The target was a DNA binding HTH domain-containing protein from the Terrabacteria group.

Target sequence: MTTMQITDGMLTWLGPAAGEMTPEQIEMFAEQWQRVDERYPDPDEQPERHAALSAVVQYLLGETSAEDANRALIDARLREREAYVVAETIAVMMVRHGYPKAGAARAVGIDRMSLLKALGER

Starting binder sequence: MSLEELIEKVVELAKQGKKNPKEFEKLVQELVKRAQKEASFKKRDKILNAVLDRLDRKGRRRFQRQFDKALEKYIEEEAKKRRKKKKQ

The predicted pose of the binder on its target:
């Protein structure tokens, strides 16, 4: 296993946080940079790379924890479920106002079978 | 200008599409500079989310692309400064 070396670019990305990290923490960060690059190699995955590396720094410096991450993930899943219910409800209202079912489902981004179930038809 | 004012202007310009691309680029570069000065990554993420949360999907994509470009440029320029400041 090759140890990833910290670069000037990585230190610049860290900014002032680098001054709060031990040499061991900086080494761990550089290793995670490599893992994250390999995990999310697509140019369009920069938001995922940023989120992962931010979480590494937050964990190392005590800004977050497994409990905090679990709570945030559960909360995000709940909000997603609620947003789906809203989208489904809007599609139902569109149908009541004369939109075709397939068009209504497509407009809000839900599948047609989900809309049919909401209408009591499946 | 204050961070709050900068965030508000960045949000406004991201909603306007391509109407003011030079000003958008300039303000996003300033936002990057301010975010990169924060030692706390919770605070850095709050700055980014303050913009993202106020944008629709199209605005978020436009802002994210501009921010990534500005960040890459910032990192390259600052890394060069670090190498030049090393003696010999």
């Amino acid at each position: 296993m090759t140890t990833m070396q910290i670069t000037d670019g990585m230190l610049t990305w860290l900014g002032p946080a680098a001054g709060e990290m031990t040499p061991e923490q900086i080494e761990m960060f550089a290793e995670q940079w490599q893992r994250v690059d390999e995990r999310y190699p697509d140019p369009d995955e920069q938001p995922e790379r940023h989120a992962a590396l931010s979480a590494v720094v937050q964990y190392l410096l005590g800004e977050t924890s497994a409990e905090d991450a679990n709570r945030a993930l559960i909360d995000a899943r709940l909000r997603e479920r609620e947003a789906y219910v809203v989208a489904e409800t809007i599609a139902v209202m569109m149908v009541r106002h004369g939109y075709p079912k397939a068009g209504a489902a497509r407009a809000v981004g839900i599948d047609r079978m989900s809309l049919l179930k909401a209408l009591g038809e499946r | 200008m204050s961070l709050e004012e900068l965030i508000e202007k960045v949000v406004e310009l991201a909603k306007q599409g391509k109407k003011n691309p030079k000003e958008f680029e300039k303000l996003v570069q300033e936002l990057v500079k301010r975010a990169q000065k924060e030692a706390s990554f919770k605070k850095r993420d709050k700055i980014l989310n303050a913009v993202l949360d106020r944008l629709d999907r199209k605005g978020r994509r436009r802002f994210q692309r501009q921010f990534d470009k500005a960040l890459e440029k910032y990192i390259e320029e600052e890394a060069k400064k670090r190498r030049k400041k090393k003696k010999q």

Nothing was measured in the laboratory; all structures and effects on binding were predicted by a model.

## Trial 1: Positions 44 and 78

The starting binder served as the first template, meaning the best design so far. The edits R44→K in helix 3 and E78→D in helix 4 were together predicted to be harmless but were not kept. R44 had hydrogen-bonded to the backbone of target W13 and L14, whereas lysine reached only L14. D78 still rested against target T12 and added a hydrogen bond to it. Both edits preserved charge, which may explain the tolerance.

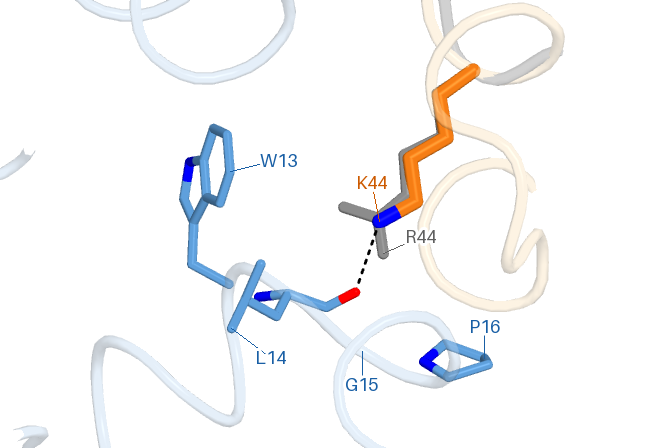
R44→K is shown with the old side chain in gray, the new one in orange and target W13, L14, G15 and P16 in blue. Here and below, any dashes link polar atoms that lie close in one sampled model; only those that persist from model to model count as bonds in the text.

## Trial 2: Position 75

I75→F, in helix 4, was expected to reduce affinity. Isoleucine had nestled against G9, T12 and W13 on a target helix, and the variant could not be placed reliably on the target. The larger, rigid ring probably did not fit a space suited to a compact branched side chain.

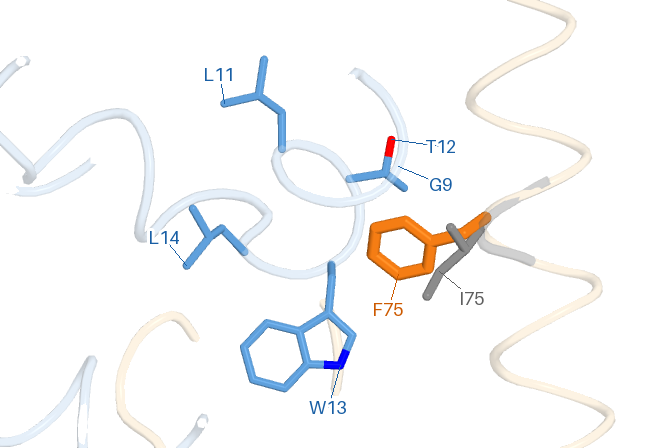
I75→F is overlaid on the template's pose beside target G9, T12 and W13.

## Trial 3: Position 39

Computed binding held steady with A39→K, in the loop before helix 3, and the template stayed the same. Lysine retained alanine's contact with target P16 and formed a salt bridge with target E20, while binder A79 lost touch with target D8. Salt bridges must compete with water, which may be why this one brought no net gain.

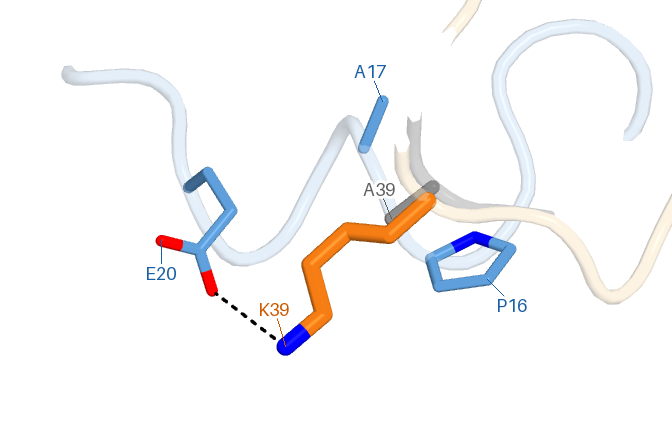
A39→K is shown with target P16, A17 and E20.

## Trial 4: Positions 40 and 45

The loop edit S40→K, combined with D45→L in helix 3, was predicted to be very harmful. S40 had hydrogen-bonded to target E63, and D45 to target H50, S54 and Q58. No dependable model of the complex emerged. Two polar attachments were altered at once, so this trial alone could not apportion the loss.

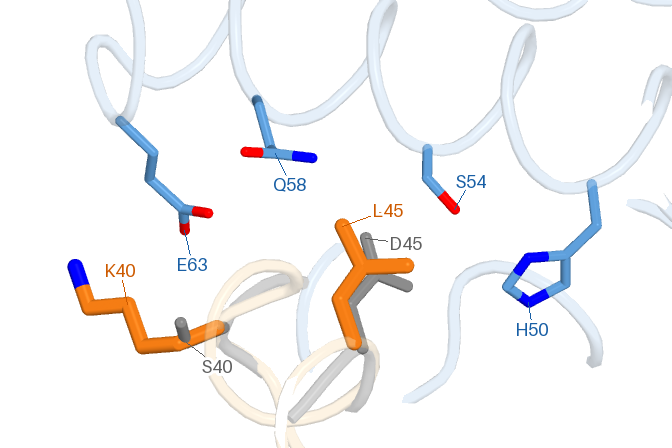
D45→L and S40→K are shown with target H50, S54, Q58 and E63.

## Trial 5: Position 45

With D45→L alone, computed binding went down sharply. The binding mode was again uncertain, and this edit was enough to account for the previous result. Leucine's side chain cannot form hydrogen bonds, so it probably left target H50, S54 and Q58 facing a hydrocarbon in place of a polar partner.

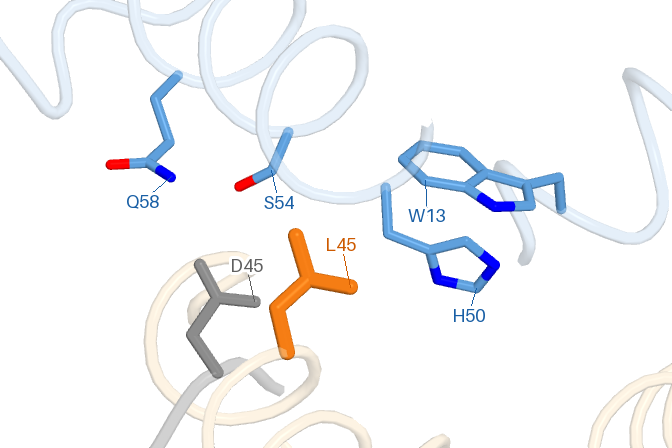
D45→L is shown among target W13, H50, S54 and Q58.

## Trial 6: Positions 60 and 64

R60→T and Q64→W, both in helix 4, were predicted to boost binding greatly, and the variant became the template. Glutamine had hydrogen-bonded to target Q46 and touched P47; tryptophan lay across Q46, P47 and H50. Binder L71 also met target W13, while D45 gave up its bond to target H50.

Position 60 made no consistent contact before or after. The broad indole ring, well suited to lying against proline and histidine rings, was thus the likelier source of the gain, although neither edit was tried alone.

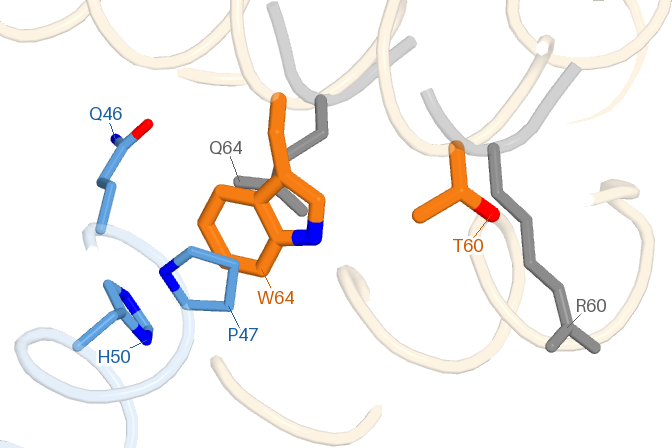
Q64→W and R60→T are shown with target Q46, P47 and H50.

## Trial 7: Position 86

K86→R, near the end of helix 4, was expected to leave affinity about the same and was not adopted. Lysine had no stable partner on the target, whereas arginine formed a salt bridge with target D8. As in trial 3, an added charge pair at the rim appeared to count for little.

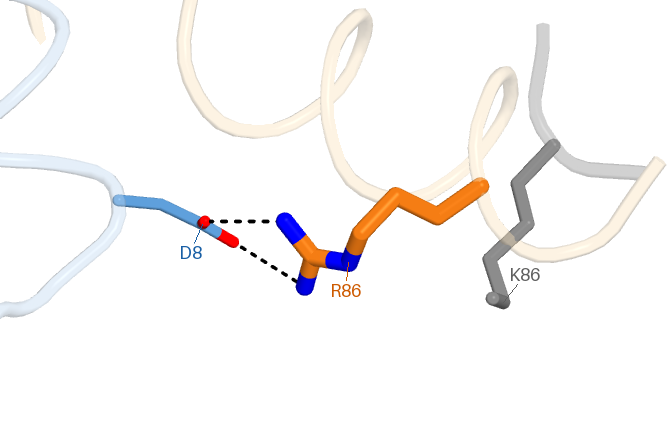
K86→R is shown with target D8.

## Trial 8: Position 42

K42→T, in helix 3, was predicted to be harmless, and the template kept lysine. Both residues hydrogen-bonded through their backbone to target E63. Threonine replaced lysine's other contacts with E63 by a side-chain hydrogen bond, and binder W64 slipped off target Q46. The backbone bond needs no particular side chain, which may have made the exchange easy.

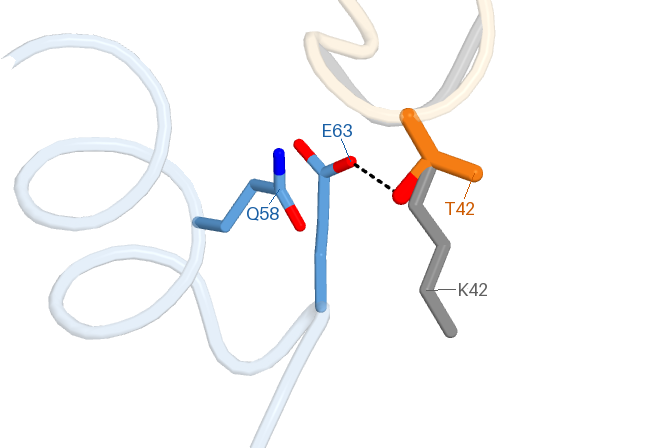
K42→T is shown beside target Q58 and E63.

## Trial 9: Position 71

The helix 4 edit L71→R was predicted to diminish binding. Arginine remained against target W13 and added a hydrogen bond to target H50, which also regained its bond with binder D45. These contacts did not explain the decline. One possibility was the cost of partly burying a charge where leucine had offered a nonpolar surface.

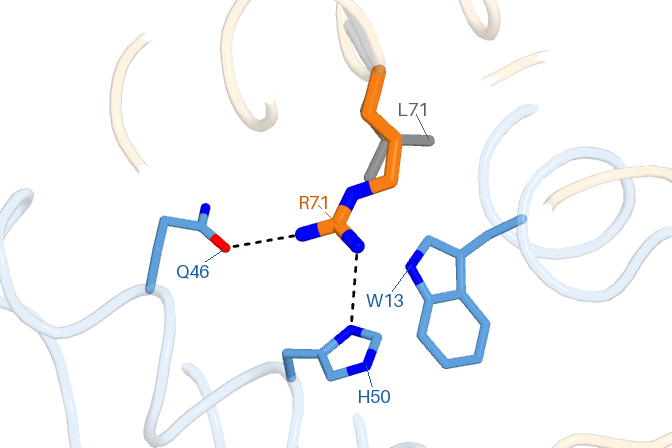
L71→R is shown with target W13, Q46 and H50.

## Trial 10: Position 68

Computed binding went up with D68→F in binder helix 4, and this edit joined the template. Aspartate had touched and hydrogen-bonded to target Q46 only; phenylalanine covered Q46, P47 and H50. Binder W64, one turn away, now touched only P47, suggesting that the two rings shared one patch with a preference for aromatic cover. Farther along, binder A79 and K86 engaged target D8, while Y74 left target T12.

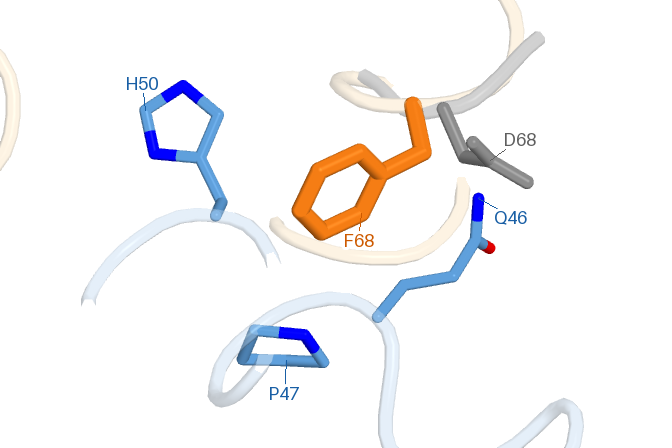
Binder D68→F is shown against target Q46, P47 and H50.

## Trial 11: Position 68

F68→S was expected to reduce affinity. Serine only grazed target Q46, giving up the ring's contacts with P47 and H50. Binder W64 spread back over the patch and L48 reached target H50, but they apparently could not replace a large side chain at position 68.

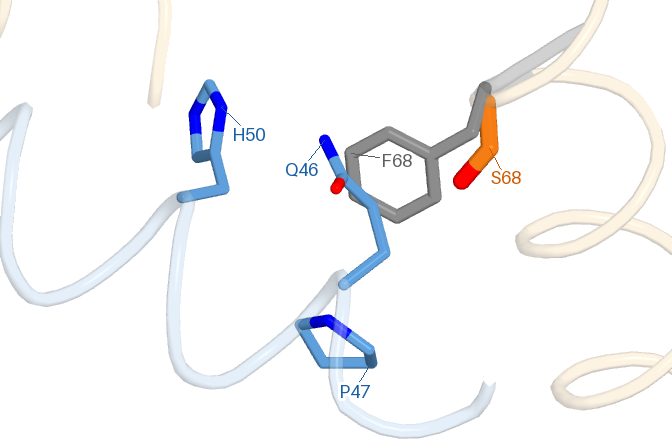
F68→S is shown with target Q46, P47 and H50.

## Trial 12: Position 42

Computed binding was essentially unchanged by K42→R, which was not carried forward. Arginine reproduced lysine's hydrogen bonds and packing with target E63. Together with the threonine variant, this suggested a tolerant position where the backbone mattered more than side-chain length or charge.

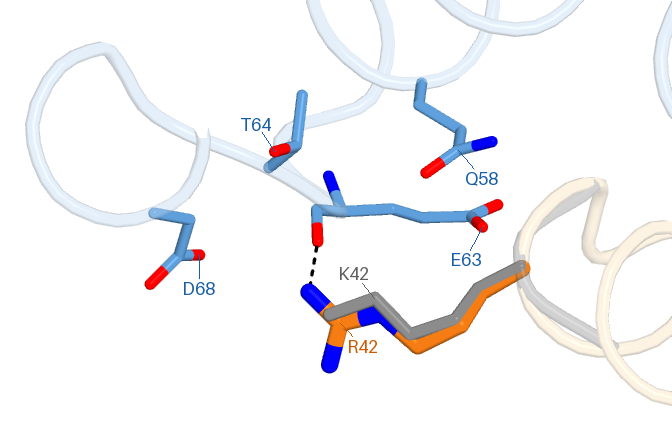
K42→R is shown near target Q58, E63, T64 and D68.

## Trial 13: Position 41

F41→Y, at the start of helix 3, was predicted to diminish binding severely. Phenylalanine had sat among target W13, L14, A17, S54, V57 and Q58. Tyrosine kept most of that packing and hydrogen-bonded to the backbone of W13 and L14. However, binder Q36, S40 and L71 lost contacts with target T12, E63 and W13, respectively. Making room for the hydroxyl in a snug, largely nonpolar pocket may have cost more than its bonds returned.

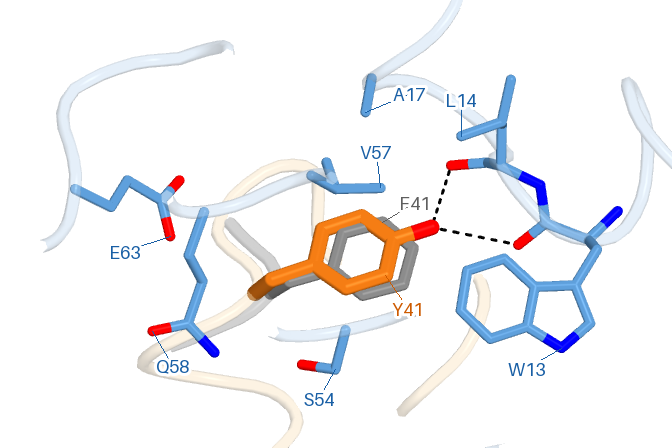
F41→Y is shown among target W13, L14, A17, S54, V57, Q58 and E63.

## Trial 14: Positions 37 and 45

Pairing K37→A in helix 2 with D45→E was expected to reduce affinity greatly. K37 had only brushed target P16, and alanine made no lasting contact. Glutamate bonded to target H50 and S54, where aspartate had held S54 and Q58. Binder R61 and R65 gained salt bridges with target E48 and D44, but binder A39, S40 and F41 lost contacts with target P16, E63 and L14. The longer acid may have displaced the loop region, although its effect was not isolated.

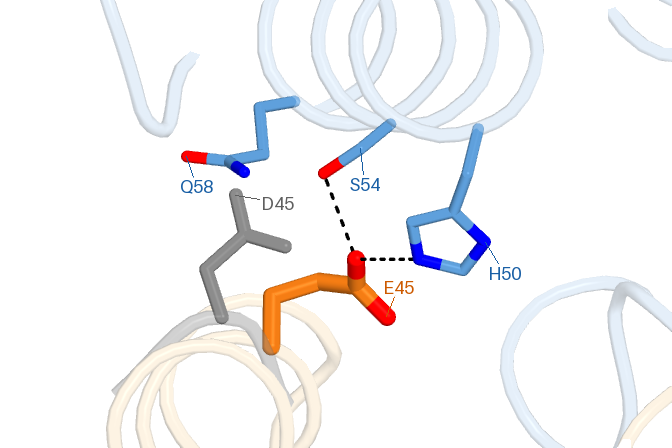
D45→E is shown with target H50, S54 and Q58.

## Trial 15: Positions 41 and 72

Computed binding went down steeply when F41→P was combined with E72→R in helix 4. The variant had no trustworthy placement on the target. E72 had made no regular contact, so suspicion fell mainly on proline, which lacks both the bulk to fill the pocket and the backbone NH to bond with target E63. A contribution from E72→R could not be excluded.

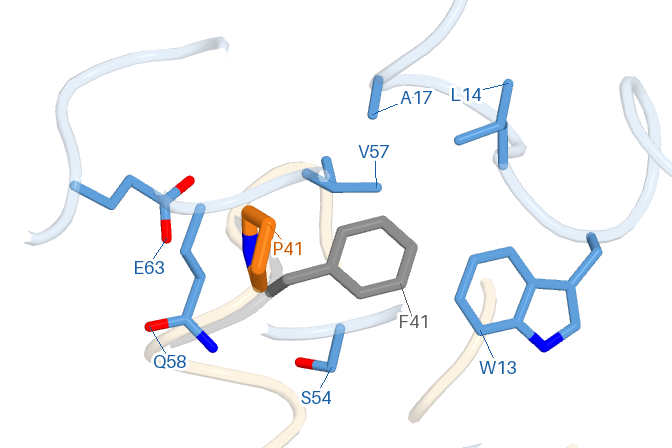
F41→P is overlaid on the template's pose among target W13, L14, A17, S54, V57, Q58 and E63.

## Trial 16: Positions 45 and 68

D45→Q with F68→S was predicted to be harmful. Glutamine lost aspartate's hydrogen bonds to target S54 and Q58 and only skimmed H50 and S54. Serine touched target Q46 alone, with binder W64 again spreading over the patch. Because F68→S had caused a broadly similar decline by itself, any added cost of glutamine was unclear.

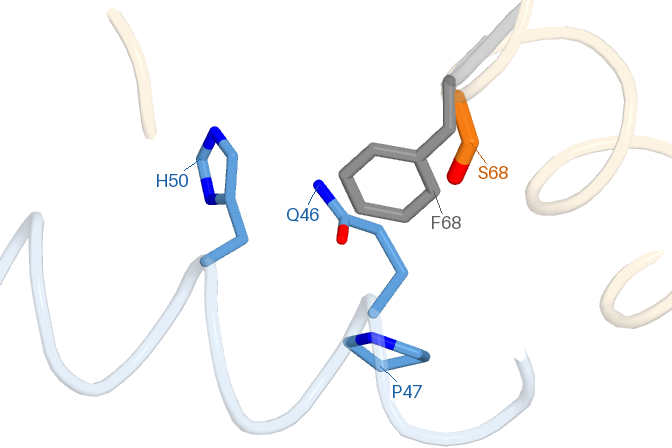
F68→S is shown beside target Q46, P47 and H50.

## Trial 17: Positions 41 and 79

F41→L and the helix 4 edit A79→L were jointly predicted to be harmless, leaving the template as it was. L41 no longer reached target L14 or A17 but retained W13, S54, V57, Q58 and the backbone bond to E63. Position 79 touched target D8 with either residue, and binder Q36, L71 and I75 lost some contact. A smaller hydrophobic side chain seemed adequate for the pocket, unless L79 masked a loss.

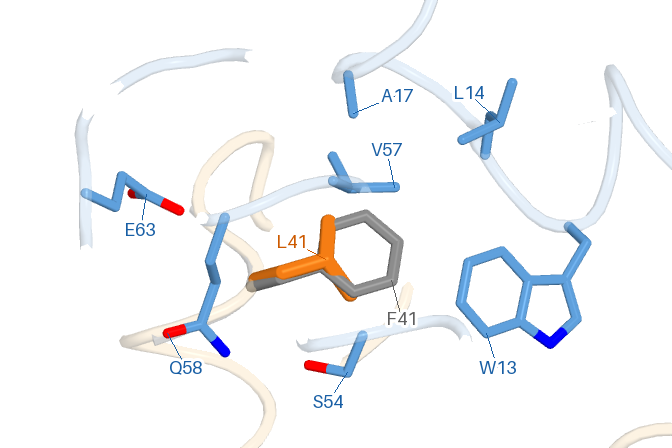
F41→L is shown among target W13, L14, A17, S54, V57, Q58 and E63.

## Trial 18: Position 72

E72→L was predicted to diminish binding. Neither residue consistently touched the target, and the only contact lost was between binder R82 and target L11. The contacts therefore offered no clear explanation, though an indirect effect on helix 4 was possible.

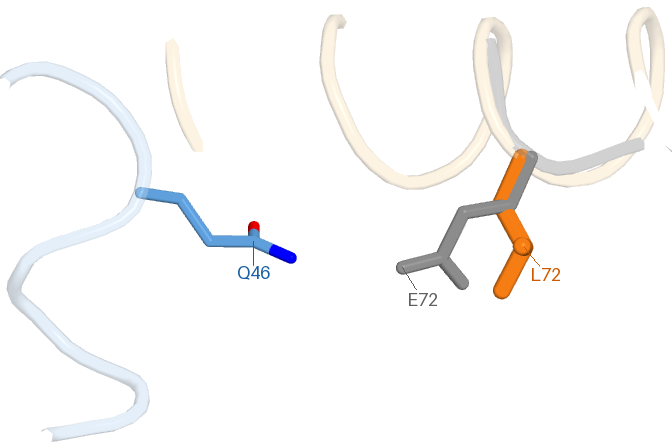
E72→L is shown with target Q46.

## Trial 19: Positions 68 and 82

F68→N and R82→G, both in helix 4, were expected to reduce affinity markedly. Asparagine kept only target Q46 of the ring's partners, and glycine lost arginine's packing against target L11. Binder A79 and K86 also parted from target D8. Uncovering the patch and loosening the helix with a flexible glycine could both have contributed, but the two were not separated.

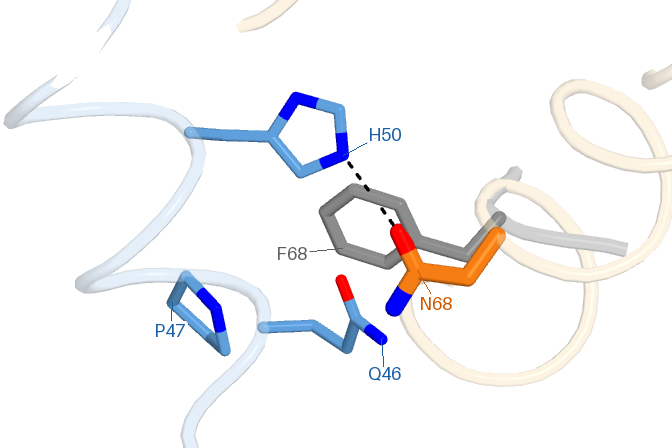
F68→N is shown with target Q46, P47 and H50.

## The resulting design

The best design was the template from trial 10, carrying R60→T, Q64→W and D68→F. Together these edits were expected to enhance affinity greatly over the start, and the interface was modelled with confidence.

Final binder sequence: MSLEELIEKVVELAKQGKKNPKEFEKLVQELVKRAQKEASFKKRDKILNAVLDRLDRKGTRRFWRQFFKALEKYIEEEAKKRRKKKKQ

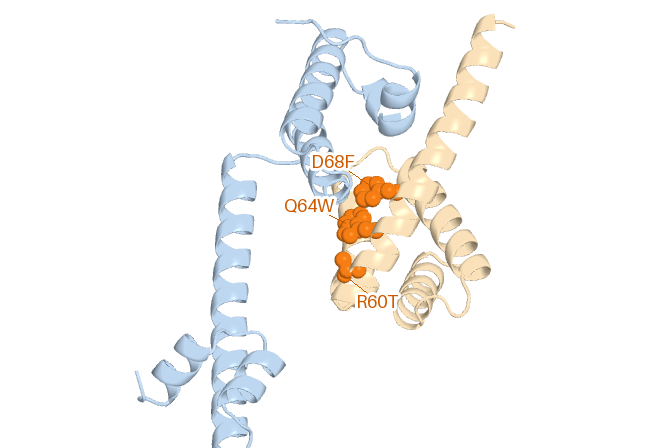
The final complex is shown with the target in pale blue, the binder in pale orange and side chains that differ from the start as orange spheres.

## What the predictions favored

The predictions favored aromatic residues at binder positions 64 and 68, covering target Q46, P47 and H50, with the clearest evidence for F68. At position 41 they favored a nonpolar side chain in the pocket around target W13 and V57: phenylalanine, or possibly leucine. Aspartate was preferred at 45, bonded to target S54 and Q58, as were the aliphatic L71 and I75 against target W13. Binder positions 39, 42, 44, 78 and 86 tolerated the edits tried, and extra salt bridges at the rim brought no evident gain.

The predictions disfavored tyrosine at 41, leucine at 45 or 72, small polar residues at 68, arginine at 71 and phenylalanine at 75. Proline at 41, glutamate at 45 and glycine at 82 also looked best avoided, although each was tried only alongside another edit. Overall, well-fitted nonpolar packing around a retained D45 did more for computed binding than added hydrogen bonds or charge pairs.